# Reading a nanobody's grip on an archaeal proline isomerase

Picture an arginine on the surface of a helix, with a histidine as its next neighbour in the chain. Its side chain is long and partly greasy, yet it ends in a positive charge, so it can receive a nonpolar partner along its length and an acidic one at its tip. What should a binder place against it?

The target is a peptidylprolyl isomerase from Archaea, an enzyme that speeds the cis–trans switch of peptide bonds before proline. The binder is a nanobody, a single antibody domain that makes contact mainly through three loops, CDR1, CDR2 and CDR3. Everything said here about structure and binding is computed from models, and no experiment has yet tested it.

Target sequence: MYYRLFSKNRLIKVTDKVKVSHIFVKKYSEAEQILEELRHGADFNNLAKTHSLCTTRKDGGKLPEFSKGRMVKEFEDVAFKLNKGEISGVVKTKIGYHIIKREE

Starting nanobody: QVQLVESGGGLVQAGGSLRLSCAASGRTSSIIGFGWFRQAPGKERDIVAAILIDDGKTYYADSVKGRFTISRDNAKNTVYLQMNSLKPEDTAVYYCNALLYNPPTNIYSHSWGQGTQVTVSS

In silico complex, binder last:
Amino acid sequence: MYYRLFSKNRLIKVTDKVKVSHIFVKKYSEAEQILEELRHGADFNNLAKTHSLCTTRKDGGKLPEFSKGRMVKEFEDVAFKLNKGEISGVVKTKIGYHIIKREE
Amino acid sequence: QVQLVESGGGLVQAGGSLRLSCAASGRTSSIIGFGWFRQAPGKERDIVAAILIDDGKTYYADSVKGRFTISRDNAKNTVYLQMNSLKPEDTAVYYCNALLYNPPTNIYSHSWGQGTQVTVSS
Repeated sequence: MYYRLFSKNRLIKVTDKVKVSHIFVKKYSEAEQILEELRHGADFNNLAKTHSLCTTRKDGGKLPEFSKGRMVKEFEDVAFKLNKGEISGVVKTKIGYHIIKREE
Repeated sequence: QVQLVESGGGLVQAGGSLRLSCAASGRTSSIIGFGWFRQAPGKERDIVAAILIDDGKTYYADSVKGRFTISRDNAKNTVYLQMNSLKPEDTAVYYCNALLYNPPTNIYSHSWGQGTQVTVSS
């Protein structure tokens, strides 16, 4: 459960670009703990600021908008599946583990 | 698809009580939690209270702790918000929310009700 549940759950057409936030950690157990906190109502952007190892942490995990072909496949595939306001479970990439939220 | 229907809103004097209800229907097996949110004119929609299905743990906004209680009826897919000691500042449209999880896609999403007006007069 997320503290900010104001995003509408609606279908989004497949687009050329997406805007997401992410939380990046090195260990699966860390990602799993963060996801459990999200389920219990913790704020995604605050968790990113506190826990993410990516430089985007200072902006609450927000990434610049990107097109297909710009990110590693595992991350990109999930990012483009998410509708606005949706959050992924744990996503493994070669560099570690991510939790991804679709912003736009 | 999950559909949510709120009821129980209305006009009440400060200090009074209201009980909101939210009935879920459709693919309710995907619901892992419920929440109540509210939106006052000119403000963002903010969380009021939430409850998780698996452990029953609850969360409350600081502004409502001790006055509001979220609960649910396991058998009926219904969540409630008991609102006591109401203040004019509680005036808002109150929305029910369901937190959904789809294991095949590993995606969390939300369903929203249409909202119910609560007006607290001084």

Residues are numbered sequentially along each chain, not by an antibody scheme. The arginine is the target's R39, and the histidine is H40. Around them lie the helix residues L35, E36, E37 and L38, and a strand running through E86, I87 and S88. For the starting nanobody, the model cannot settle on a way of docking, so the first contacts cannot be read reliably.

## Y108N with H110F

Would Y108N together with H110F, both in the binder's CDR3, hurt how this binder sticks to the target?

Prediction: Yes, it's expected to hurt, plainly. The starting design remains the current lead. Y108N trades an aromatic ring for a small polar amide, while H110F does nearly the reverse. Neither the old nor the new docking is settled, so contacts can't explain the loss, and the two substitutions can't be separated.

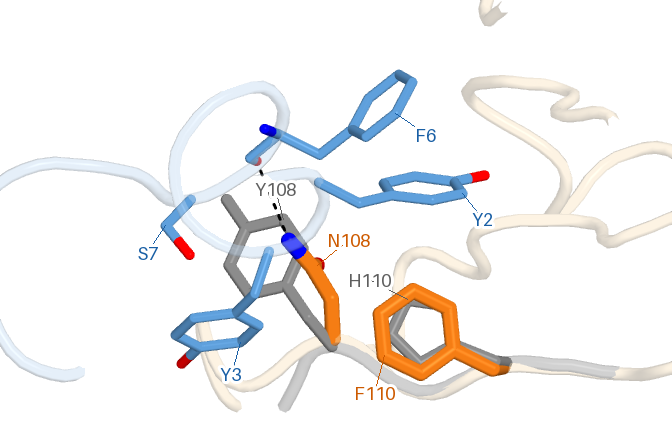
Close-up of Y108N and H110F, the old binder laid onto the new pose, with old side chains gray, new ones orange and the target's Y2, Y3, F6 and S7 blue. Each close-up shows one of several predicted models, with close polar atoms joined by dashes; the text follows the consensus of the predictions, so the two can differ.

## P104L

Suppose someone swapped in P104L, also in CDR3. Would that be an upgrade for binding?

Prediction: No, more of a wash. The current lead is unchanged. Leucine replaces a rigid proline with a more flexible nonpolar residue, but the docking is unsettled both before and after, so the contacts give no reason for the result.

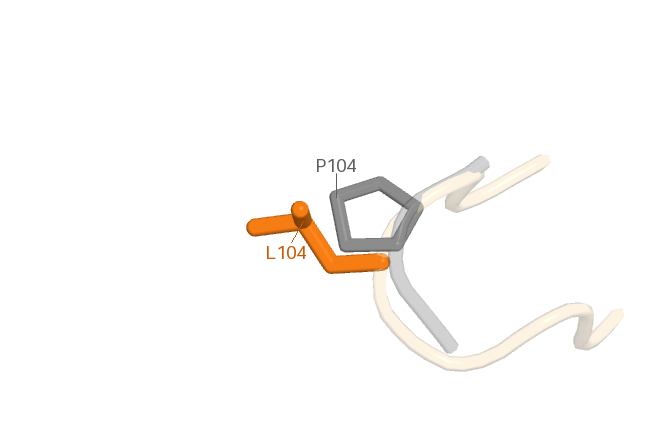
Close-up of P104L, with no target residue close enough to be drawn.

## L100V

Characterise the effect of L100V, in CDR3, on binding to the target.

Prediction: Neutral; binding is about unaltered, and the lead stays. Valine is slightly smaller than leucine and just as nonpolar, so a small effect is unsurprising. Again, no dependable contact exists on either side of the comparison.

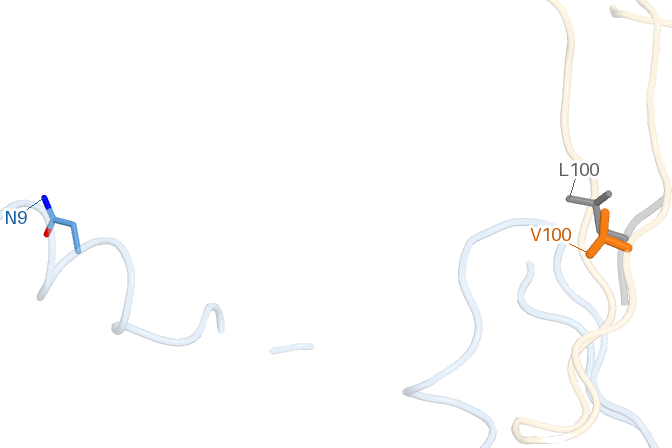
Close-up of L100V, with the target's N9 drawn.

## F34R with I107T

Would F34R in CDR1, joined by I107T in CDR3, hurt how this binder sticks to the target?

Prediction: Yes, a plain loss is expected, and the current lead is kept. Both substitutions remove nonpolar character: one brings in a positive charge, the other a small polar side chain. That may be the trouble, but without a settled docking it remains a guess, and the pair can't be divided.

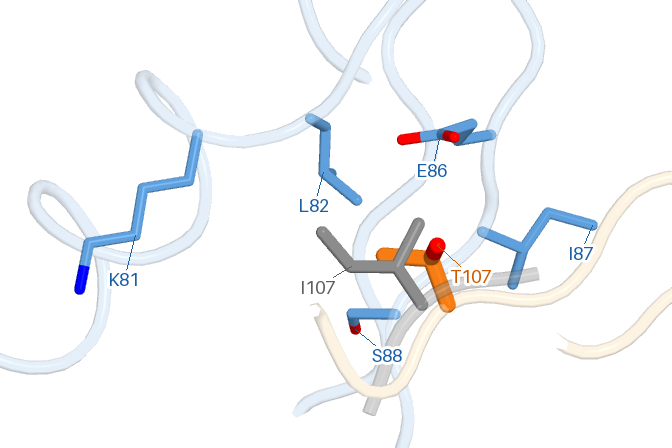
Close-up of I107T, with the target's K81, L82, E86, I87 and S88 drawn.

## L99F

Suppose someone swapped in L99F, in CDR3. Would that be an upgrade for binding?

Prediction: Yes, an upgrade, and a large one. This variant becomes the current lead. Where L99 had no dependable contact, the model now docks the binder with F99 resting against the target's L38 and R39. A plausible reason is that phenylalanine's aromatic ring offers these two residues a broader nonpolar surface than leucine does.

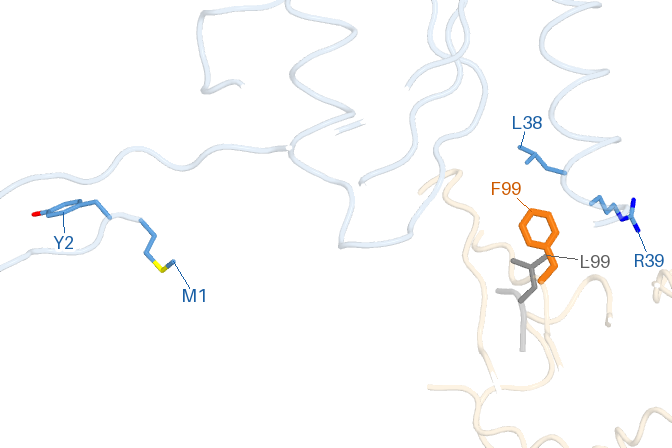
Close-up of L99F, with the target's M1, Y2, L38 and R39 drawn.

## F99Q

Characterise the effect of F99Q, at that same CDR3 position, on binding to the target.

Prediction: Unfavourable; binding suffers badly, and F99 stays in the lead. The contact with the target's L38 and R39 disappears along with any settled docking. Glutamine is polar and has no ring, so it probably makes a poor nonpolar partner for L38.

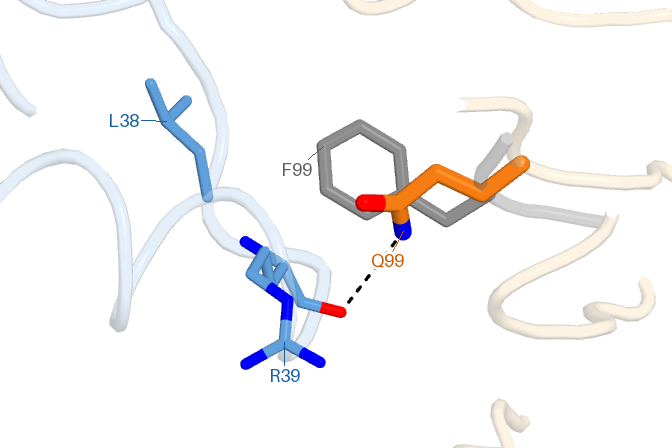
Close-up of F99Q, with the target's L38 and R39 drawn.

## F99D

Would F99D hurt how this binder sticks to the target? An acid near an arginine might sound attractive.

Prediction: Yes, it's expected to hurt, and severely. The current lead is unchanged. No reliable docking survives, so no salt bridge with the target's R39 can be claimed. The likely cost is the lost ring: aspartate is small and charged, a poor match for L38.

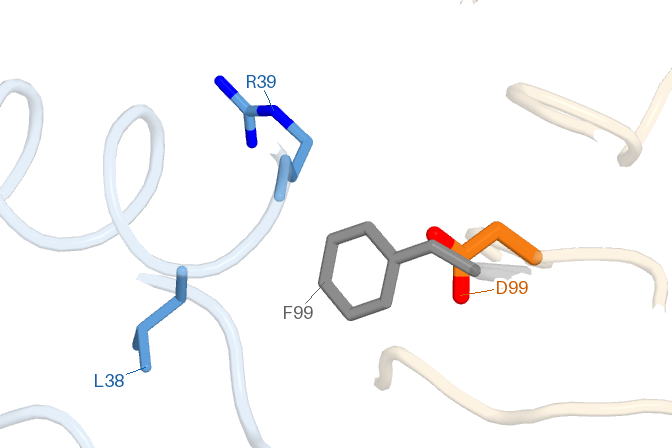
Close-up of F99D, with the target's L38 and R39 drawn.

## Y59F

Suppose someone swapped in Y59F, in CDR2. Would that be an upgrade for binding?

Prediction: No, more of a wash. The lead keeps Y59. In the model, Y59 hydrogen-bonds to the target's H40 and lies against it; F59, lacking the hydroxyl, makes only slight contact there. Since so little changes overall, the tyrosine's link to H40 probably contributes little.

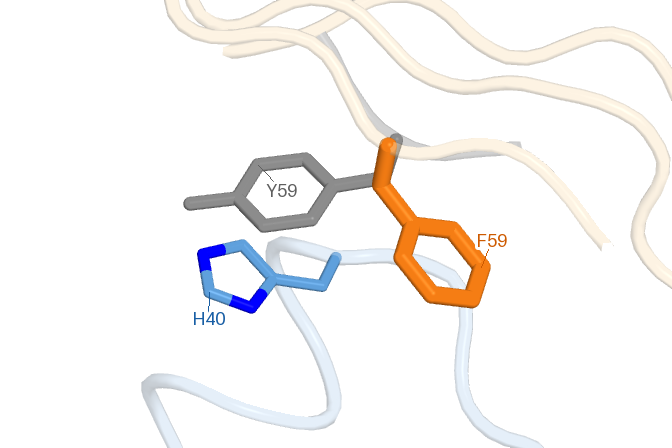
Close-up of Y59F, with the target's H40 drawn.

## Y108K

Characterise the effect of Y108K, in CDR3, on binding to the target.

Prediction: Unfavourable; binding suffers greatly, and the current lead holds. Y108 sits against the target's L35, I87, S88 and G89, and its backbone pairs with that of I87. With K108 the docking is no longer settled. Lysine swaps a ring for a flexible charged chain, which probably suits the nonpolar L35 and I87 poorly.

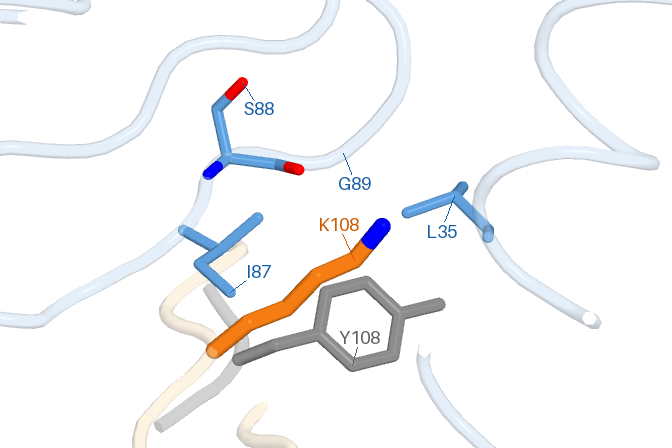
Close-up of Y108K, the variant laid onto the earlier design's pose, with the target's L35, I87, S88 and G89 drawn.

## Y59R

Would Y59R, back in CDR2, hurt how this binder sticks to the target?

Prediction: No, it should help, actually, by a plain margin. This variant becomes the current lead. R59 keeps both the hydrogen bond to the target's H40 and the packing against it, and adds a salt bridge with E37. The gain plausibly comes from that pairing of opposite charges.

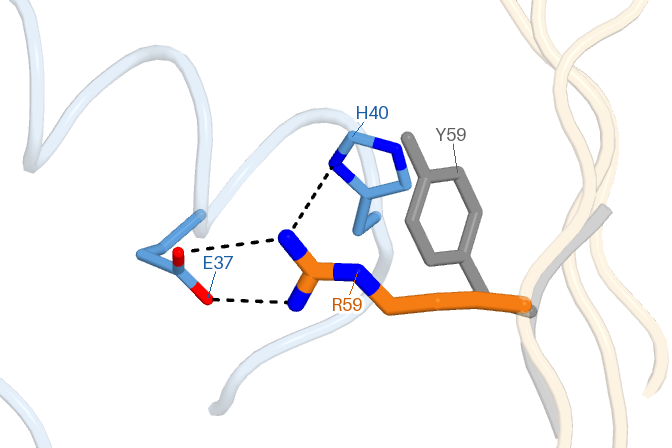
Close-up of Y59R, with the target's E37 and H40 drawn.

## F99L with Y108D

Suppose someone swapped in F99L and Y108D together, both in CDR3. Would that be an upgrade for binding?

Prediction: No, a downgrade, and a large one. The lead stays as it was. F99's contact with the target's L38 and R39 and Y108's with L35, I87, S88 and G89 both go, as does the settled docking. Two aromatic rings are lost at once, which may be why, but the pair doesn't reveal how much each matters.

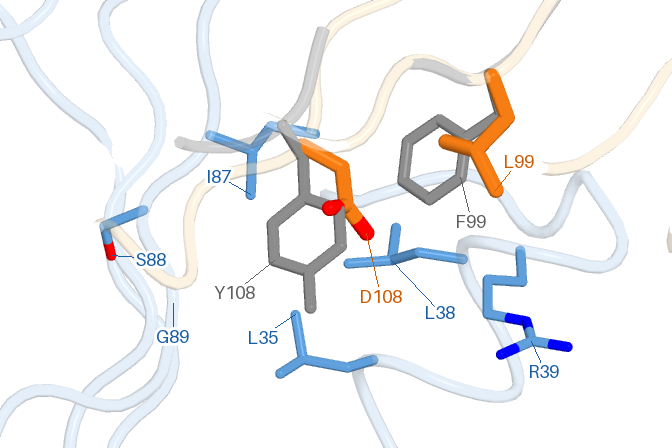
Close-up of Y108D and F99L, the variant laid onto the earlier design's pose, with the target's L35, L38, R39, I87, S88 and G89 drawn.

## F99W

Characterise the effect of F99W on binding to the target. Here the ring is not removed but enlarged.

Prediction: Unfavourable; binding suffers heavily, and F99 remains in the lead. Yet the contacts look richer: W99 still touches the target's L38 and R39, reaches I87 as well, and its side chain hydrogen-bonds to the backbone of L38. These contacts don't explain the drop. Tryptophan's extra bulk may carry a cost they don't show.

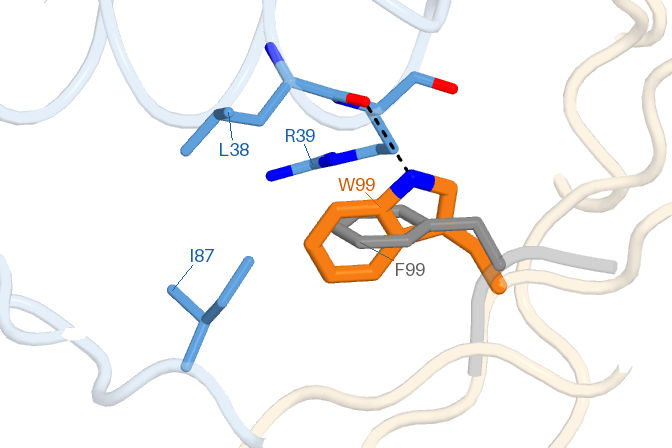
Close-up of F99W, with the target's L38, R39 and I87 drawn.

## L52Y

Would L52Y, in CDR2, hurt how this binder sticks to the target?

Prediction: Yes, it's expected to hurt a great deal, so the lead keeps L52. The leucine lies against both the target's R39 and H40, while Y52 touches only R39. Tyrosine's greater size may fit this spot less well, though one lost contact seems a thin explanation for so large a fall.

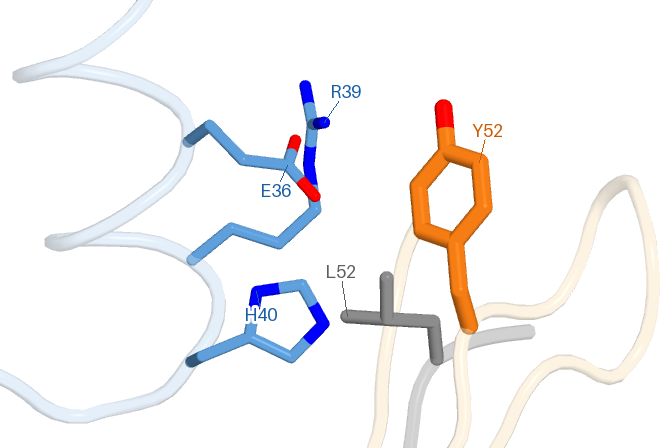
Close-up of L52Y, with the target's E36, R39 and H40 drawn.

## F99T

Suppose someone swapped in F99T. Would that be an upgrade for binding?

Prediction: No, a large downgrade, and the lead is unchanged. T99 loses L38 and only grazes the target's R39. Elsewhere, the binder's Y108 now packs against and hydrogen-bonds to R39, while the binder's D54 loses its salt bridge with that arginine. Threonine is probably too small to replace the ring, and Y108's new contacts don't make up for it.

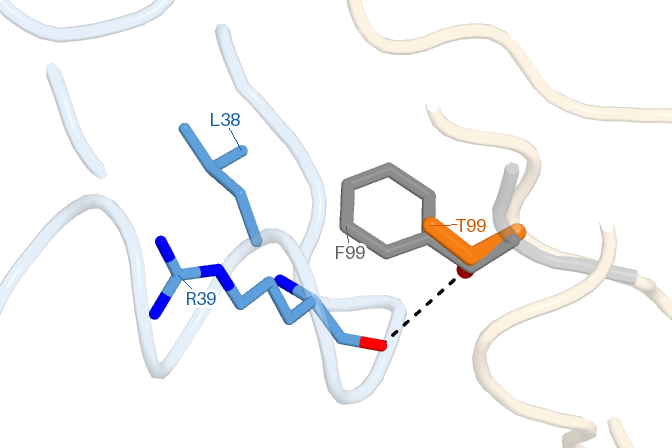
Close-up of F99T, with the target's L38 and R39 drawn.

## F99N

Characterise the effect of F99N on binding to the target.

Prediction: Unfavourable; binding suffers greatly, and F99 stays. The N99 side chain does gain a hydrogen bond to the backbone of the target's R39, but the packing on L38 and R39 goes. Y108 again picks up R39, and D54 again loses its salt bridge. One polar contact seems a poor exchange for the ring's nonpolar surface.

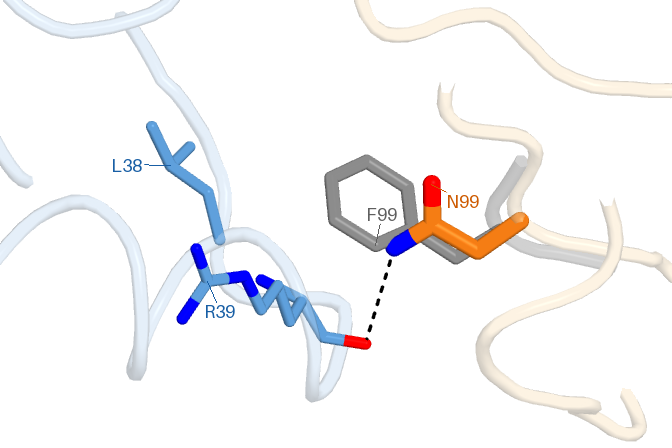
Close-up of F99N, with the target's L38 and R39 drawn.

## Y108L

Would Y108L hurt how this binder sticks to the target, given that leucine is nonpolar too?

Prediction: Yes, severe harm is expected, and the current lead is retained. The contacts with the target's L35, I87, S88 and G89 vanish with the settled docking. Since leucine is greasy but has no ring, nonpolar character alone is apparently not enough here.

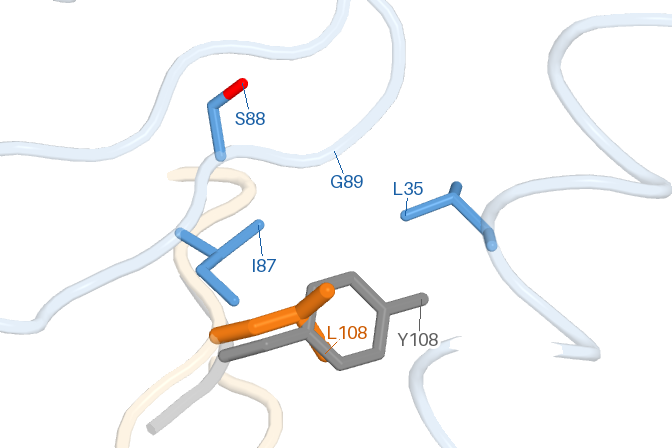
Close-up of Y108L, with the target's L35, I87, S88 and G89 drawn.

## G33A with T105L

Suppose someone swapped in G33A in CDR1 and T105L in CDR3 together. Would that be an upgrade for binding?

Prediction: Yes, an upgrade, and a large one; this variant becomes the current lead. G33 made no steady contact, whereas A33 packs against the target's R39. T105's backbone hydrogen bond to the target's K81 is lost, and L105 touches nothing steadily. A33's added methyl may help, but the pair was never split, so neither substitution can take the credit.

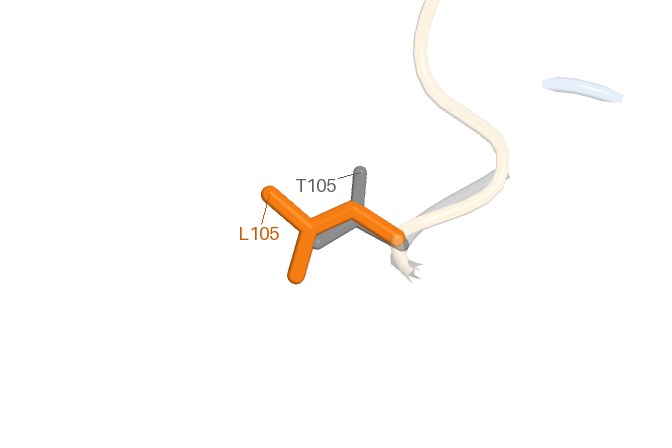
Close-up of T105L, with no target residue close enough to be drawn.

## The best design

The last variant is the overall best, predicted to bind far better than the starting nanobody. It carries G33A, Y59R, L99F and T105L, and the model now docks it with confidence.

Final nanobody: QVQLVESGGGLVQAGGSLRLSCAASGRTSSIIAFGWFRQAPGKERDIVAAILIDDGKTRYADSVKGRFTISRDNAKNTVYLQMNSLKPEDTAVYYCNAFLYNPPLNIYSHSWGQGTQVTVSS

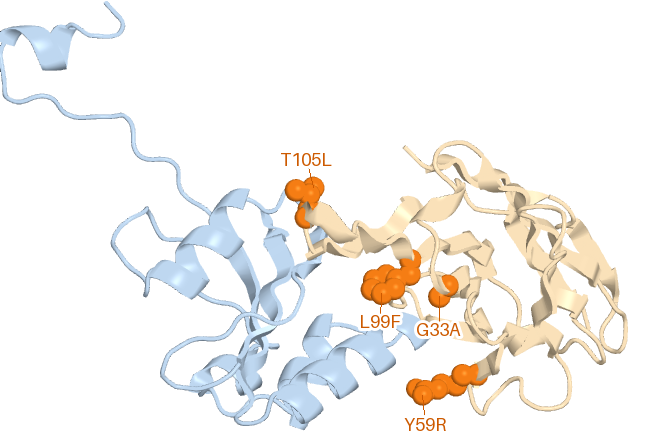
The whole final complex, target pale blue and binder pale orange, with the side chains that differ from the start as orange spheres.

## What this target wants from a binder

The target's R39 is the hub. In the final model, the binder's I32, A33, L52 and F99 all pack against it, while D54 forms a salt bridge with it. The predictions favor surrounding this arginine with nonpolar side chains and meeting its charge with an acid, though D54 itself was never varied.

Position 99 wants phenylalanine. Glutamine, aspartate, threonine and asparagine are each predicted to be far worse, and so is the larger tryptophan. Leucine did far worse in the starting background, and again when paired with Y108D. The predictions favor a ring of this size against L38 and R39, and advise against small, polar or oversized replacements.

Position 108 wants its tyrosine, which meets L35, S88 and G89 while its backbone pairs with I87. Lysine and leucine each fail badly alone; asparagine and aspartate appear only in losing pairs, so their own share is uncertain. Close by, N106 pairs backbone to backbone with G89, and I107 packs against L82 and E86.

Position 59 favors a positive charge that can reach the target's E37 while lying against H40; tyrosine and phenylalanine there come out about equal to each other. Position 52 favors leucine over tyrosine.

Other lessons are looser. Alanine at 33 and leucine at 105 are favored as a pair, with their shares unknown. F34R with I107T is disfavored, also only as a pair. P104L and L100V scarcely matter, but they were tried before the docking was settled. The broadest caution comes from F99W and F99N: a new contact, even a hydrogen bond, does not guarantee a better predicted binder.